Designing a minibinder against a phage tail assembly protein

The target is a phage tail assembly protein, with this sequence: MKELELKKPITAHGETLSVLEFDEPSGKDVRELGYPYQMNQDESVRLLAHVVSKYIVRLAKVPQSSVDQMSPADLNAAAWLVAGFFLQA

The starting binder has this sequence: SVLEEMIEILEELVERVEELIEENGHTADDFAAEFYALELLNAVKAGDYTKKSALRYVKHIAELVPDDEEAQELLERFKEAIARAQ

The two are predicted to dock like this:
């Protein structure tokens, strides 16, 4: 489980959240949602916000409306956190 | 060996970036730096890299943590080590 401290709190189910807690994705999650990033030829990473949003809903167990409240900076940090699950340890 | 030296430097770099993540309050740049550092470490361990590709990873990491002297020093030491690796 990984945590993200939000710079801008969001609401989920009537509660104010300042931290998102992410479960690890399963192989089923990857098959259903796809990969949250693509690697470019220069080894840079292109984050896919629409896929990342689905992972946040699934892994942090918040509704899409909560993800829509996230600041771009917090969403960007979440994207890198989610991408990190795809690295071998 | 130079390989062992490169791996050791990158392990120290990963550890330093993980410290930065906590010190700076979970910024996107620090998470990105950790991502790239782990990718480079894994590539070096697997022998799945060229000098050119490794140095592109170094450039990405350097740009993400530009103000951290310890991380910059580790990146410079890695560049020196890989130059000796042929």
């Amino acid at each position: 489980m990984k945590e993200l401290e939000l710079k801008k709190p969001i609401t989920a189910h009537g509660e104010t959240l300042s931290v998102l807690e992410f479960d690890e994705p399963s192989g089923k999650d990857v098959r259903e949602l796809g990969y949250p990033y693509q690697m470019n030829q220069d080894e840079s990473v292109r984050l896919l916000a629409h896929v990342v949003s689905k992972y946040i809903v699934r892994l942090a167990k918040v509704p899409q409306s909560s993800v829509d409240q996230m600041s771009p900076a917090d969403l960007n940090a979440a994207a890198w956190l989610v991408a990190g699950f795809f690295l071998q340890a | 060996s130079v390989l062992e030296e490169m791996i050791e430097i990158l392990e120290e770099l990963v550890e330093r970036v993980e410290e930065l993540i906590e010190e700076n309050g979970h910024t996107a740049d620090d998470f990105a730096a950790e991502f790239y550092a782990l990718e480079l470490l894994n590539a070096v361990k697997a022998g799945d890299y060229t000098k050119k590709s490794a140095l592109r990873y170094v450039k990405h990491i350097a740009e993400l943590v530009p103000d951290d002297e310890e991380a910059q020093e580790l990146l410079e030491r890695f560049k020196e080590a890989i130059a000796r690796a042929q």

Every structure and change in binding described here is computed by a model, and none is measured.

The first variant is A32L, in the binder's second helix, where alanine rests against the target's W80. The substitution makes for a far worse predicted binder than the start, which remains the running best. The model cannot place the variant with confidence. Leucine may need more room than the tryptophan ring leaves.

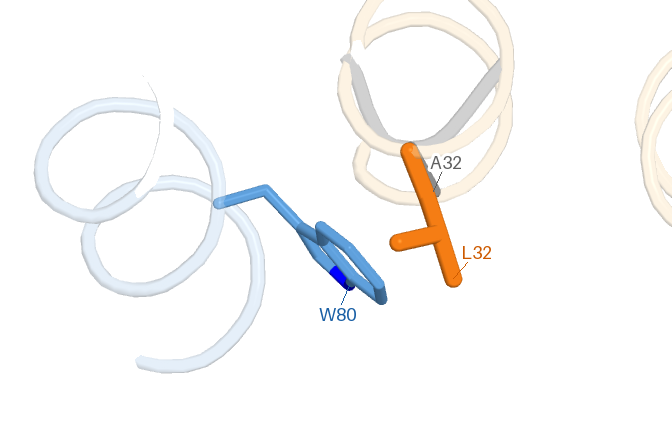
A32L laid onto the earlier design's pose, with the old side chain gray, the new one orange and the target's W80 blue. Dashes in these pictures mark polar contacts in a single prediction; the discussion ignores those that don't recur across predictions.

L38Q, farther along that helix, replaces a leucine touching the target's L87. The modelled interface becomes neither clearly stronger nor weaker, and the substitution is set aside. Glutamine only grazes L87, while the binder's F31 picks up the target's L4 and A77. A greasy side chain seems optional at position 38.

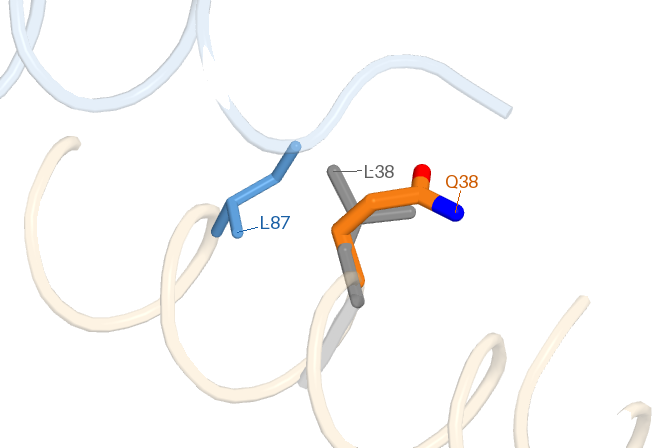
L38Q beside the target's L87.

F35Y adds a hydroxyl to a second-helix ring nestled among the target's Y37, V45, W80, A83, G84 and L87. This binder is predicted to hold the target far more loosely. Tyrosine loses Y37 and G84 while keeping the rest, which suggests that this largely nonpolar pocket accommodates a polar tip poorly.

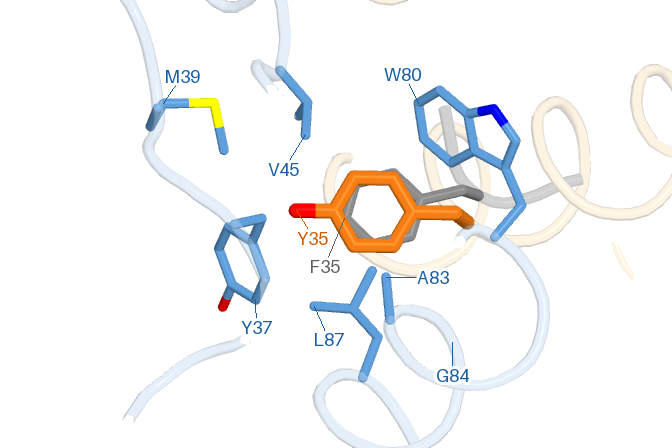
F35Y among the target's Y37, M39, V45, W80, A83, G84 and L87.

F35N+L38S changes both that ring and the leucine beside the target's L87. The variant is expected to bind far less tightly than the running best. No reliable bound arrangement emerges. Small polar side chains probably leave the pocket unfilled, though the two effects cannot be separated.

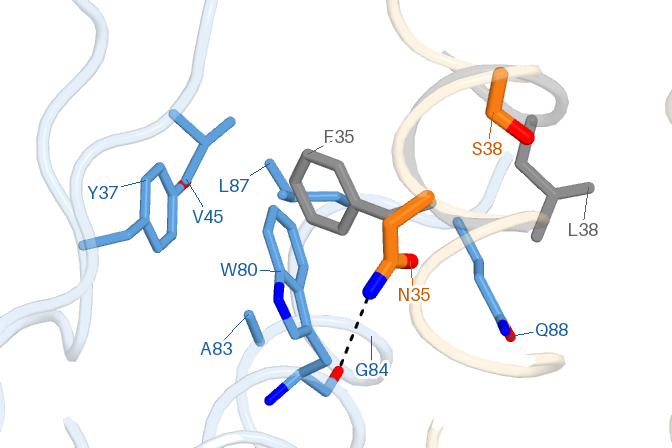
F35N+L38S with the target's Y37, V45, W80, A83, G84, L87 and Q88.

E39L replaces a second-helix glutamate that also leans on the target's L87. It makes for a better predicted binder and becomes the running best. Leucine keeps L87 and reaches the target's M39, while the binder's R56 settles against the target's E43. A hydrocarbon side chain likely suits leucine and methionine neighbors better than a charge does.

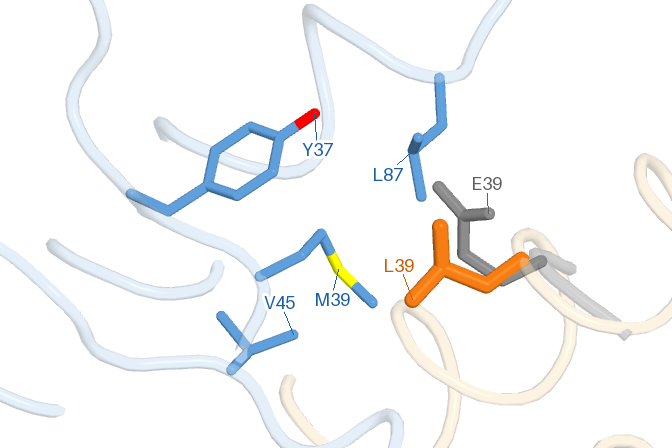
E39L near the target's Y37, M39, V45 and L87.

N42L alters a second-helix asparagine that, in the running best, hydrogen-bonds to the backbone of the target's L87. The computed interface becomes far weaker, and the binder's placement is uncertain. Leucine's side chain cannot form that bond, which may help anchor this end of the helix.

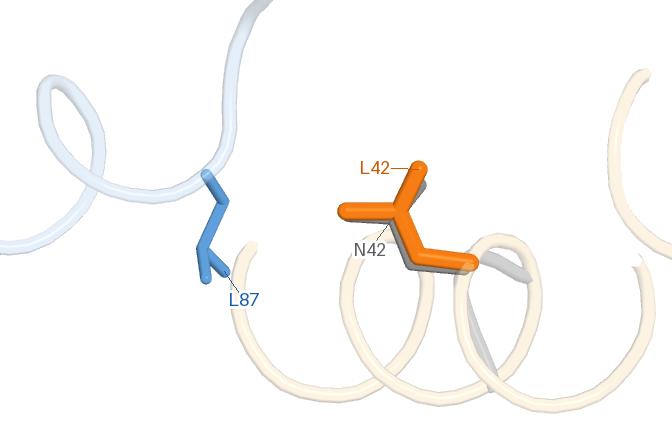
N42L laid onto the earlier design's pose, beside the target's L87.

H26M+F35H changes the pocket phenylalanine along with a histidine in the loop before the second helix. That histidine hydrogen-bonds to the backbone of the target's E3 and E5, touches L4 and E5, and bonds to K7 through its own backbone. With this pair, the binder is predicted to grip more loosely. Methionine lies against E3, L4 and E5 without the hydrogen bonds, H35 keeps only the target's W80, A83 and L87, and the binder's F31 loses the target's L81. Either substitution could be responsible.

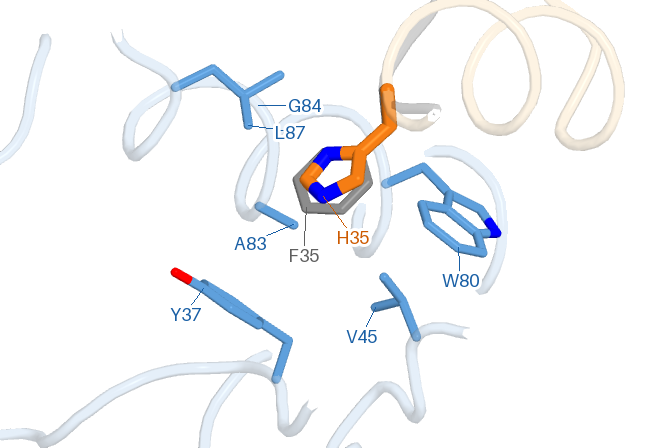
F35H among the target's Y37, V45, W80, A83, G84 and L87.

A32L+Y57R changes the alanine facing the target's W80 and a third-helix tyrosine touching the target's M39 and E43. The variant is expected to bind much less tightly than the running best. Leucine still meets W80 and arginine hydrogen-bonds to the E43 backbone. The binder's E34 gains a salt bridge to the target's K2, but its Y36 loses hold of the target's S44 and V45. Since A32L alone also fares badly, crowding at position 32 is a plausible cause.

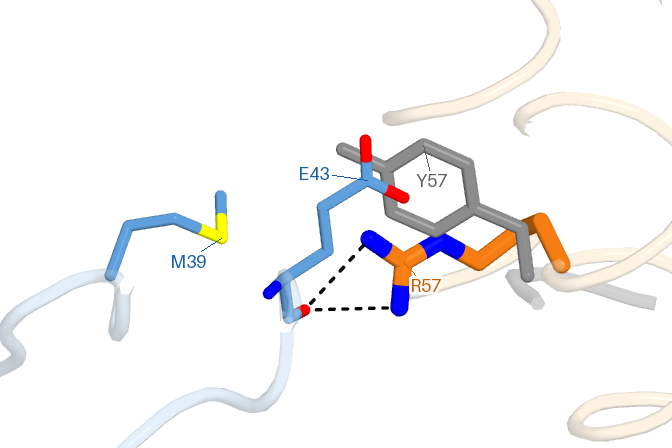
Y57R beside the target's M39 and E43.

R56N shortens a third-helix arginine that touches the target's D42 and E43 and forms a salt bridge with the latter. The result is a better predicted binder, and R56N joins E39L in the running best. Asparagine stays against D42 and hydrogen-bonds to E43. A compact polar group may fit here with less loss of freedom than a long, flexible arginine.

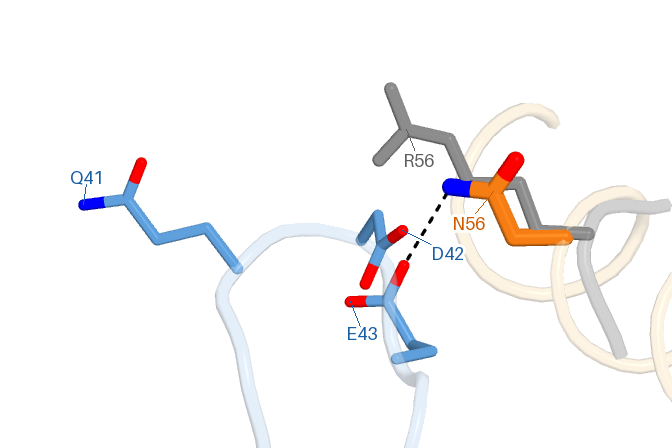
R56N with the target's Q41, D42 and E43.

Y57F removes the hydroxyl from the neighboring tyrosine, which now rests on the target's E43. The modelled interface stays about as strong, so the running best stands. Phenylalanine touches E43 and the target's M39, but the binder's L39 loses M39, perhaps an even trade.

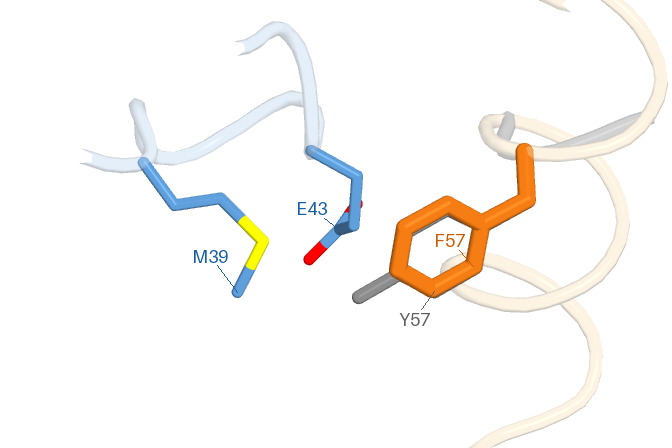
Y57F beside the target's M39 and E43.

N56G removes the side chain that meets the target's D42 and bonds to E43. This binder is predicted to bind more loosely. Glycine hardly reaches E43, although the binder's Y57 gains the target's M39. The asparagine's benefit therefore seems to go beyond being small, and glycine may also loosen the helix.

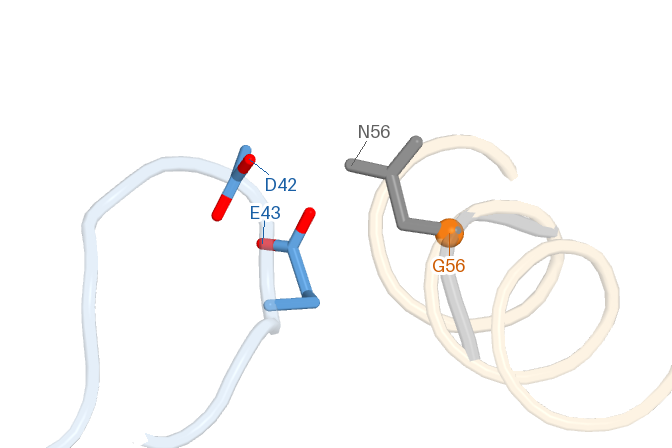
N56G beside the target's D42 and E43.

T27N swaps a binder loop residue that only brushes the target's A77. Taken alone, it is expected to bind about as tightly as the running best and is not kept. Asparagine merely skims the target's K7 and A77, so the position probably contributes little.

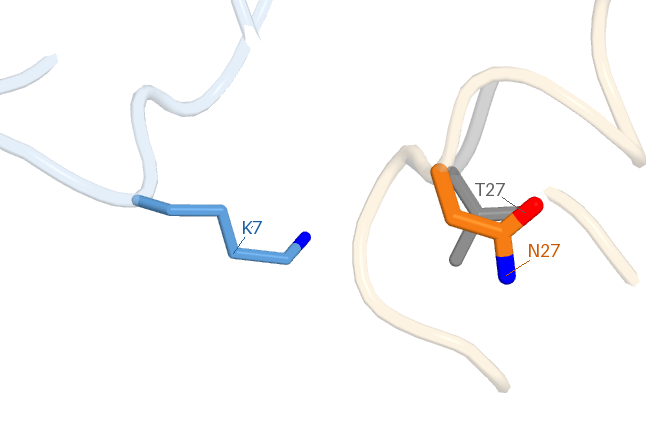
T27N near the target's K7.

L38Q+Y57I replaces the leucine against the target's L87 and the tyrosine against its E43. Together they make for a better predicted binder, and both enter the running best. Each new side chain keeps the old one's partner. Elsewhere, the binder's E34 forms a salt bridge with the target's K2, and the binder's N42 hydrogen-bonds to the backbone of the target's Q88. A subtle reseating may explain the gain. L38Q is neutral in the starting design, but Y57I is never tried alone, so the credit stays with the pair.

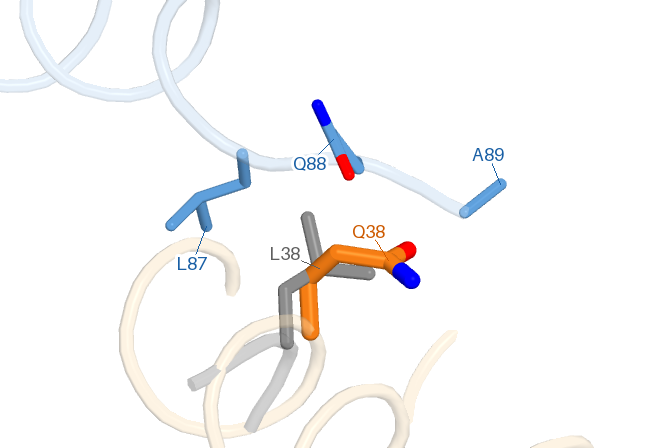
L38Q with the target's L87, Q88 and A89.

F31Y adds a hydroxyl to a second-helix ring touching the target's L4 and L81. The computed interface is about as strong as before, and phenylalanine stays. Tyrosine keeps both contacts and bonds to the backbone of the target's E3, while the binder's G25 loses its backbone bond to the target's K7. The gain and loss may cancel.

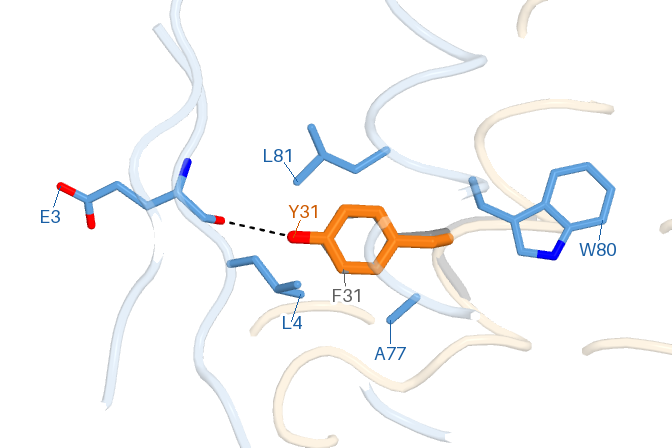
F31Y among the target's E3, L4, A77, W80 and L81.

H26A+N56I replaces the histidine bonded to the target's E3, E5 and K7 and the asparagine bonded to its E43. This binder is predicted to hold on far more loosely. Alanine scarcely reaches the target, and isoleucine touches E43 without a hydrogen bond. Other contacts shift too, with the binder's G25 and F31 losing the target's K7 and L4, respectively. Lost hydrogen bonds at either site or both are the likely cause.

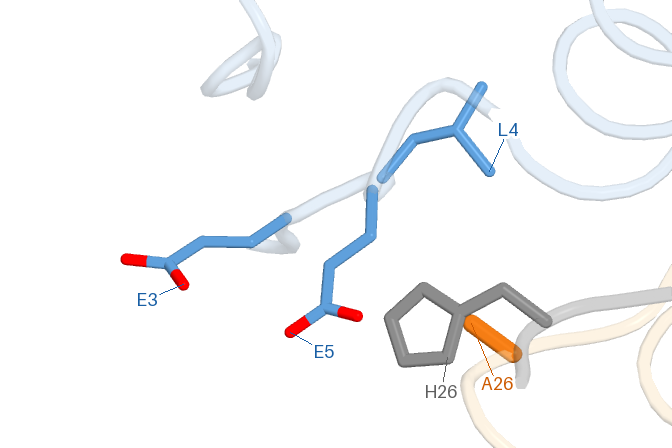
H26A beside the target's E3, L4 and E5.

L64A trims a third-helix leucine that makes no consistent contact with the target. The variant is expected to bind about as tightly as the running best and is not carried forward. Alanine has no lasting contact either, and the position's distance from the target probably explains the result, despite some reshuffling elsewhere.

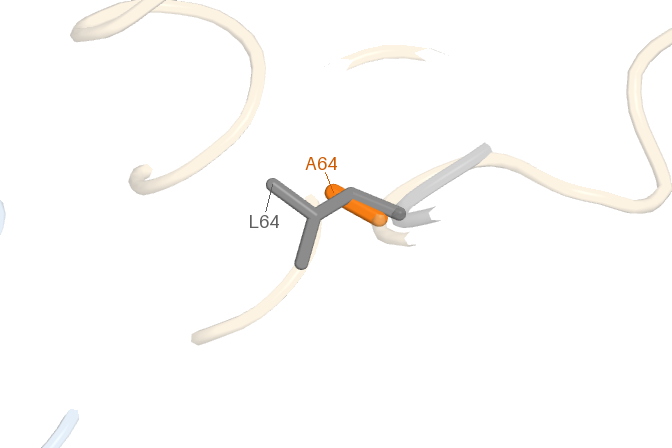
L64A, with no target residue close enough to be drawn.

The overall best design carries L38Q+E39L+R56N+Y57I. It is predicted to bind far better than the start, with a confidently modelled interface.

Its sequence is: SVLEEMIEILEELVERVEELIEENGHTADDFAAEFYAQLLLNAVKAGDYTKKSALNIVKHIAELVPDDEEAQELLERFKEAIARAQ

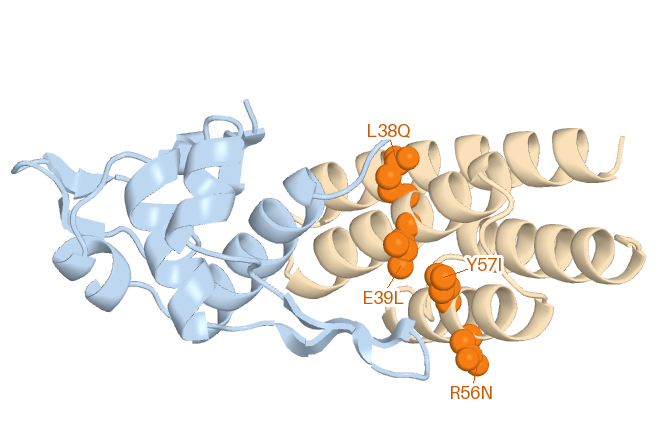
The final complex, with the target pale blue, the binder pale orange and the side chains that differ from the start as orange spheres.

Against this target, the predictions favor a closely fitted nonpolar face on the binder's second helix. That means phenylalanine at 35 for the pocket around the target's W80 and L87, a small alanine at 32 against W80, and leucine at 39 beside the target's M39 and L87. An aromatic ring at binder position 31 covers the target's L4 and L81. The binder's Y36, never varied, lies along the target's S44, V45 and W80.

Around that core, the predictions favor hydrogen-bonding side chains on the binder: histidine at 26 for the target's strand backbone at E3 and E5, asparagine at 42 for its backbone near L87 and Q88, and asparagine at 56 for its E43. Glutamine at 38 and isoleucine at 57 are favored together, while positions 27 and 64 tolerate the substitutions tried. The changes to avoid are extra bulk at 32, a polar group at 35, a return to glutamate at 39, and side chains that give up the hydrogen bonds at 26, 42 or 56.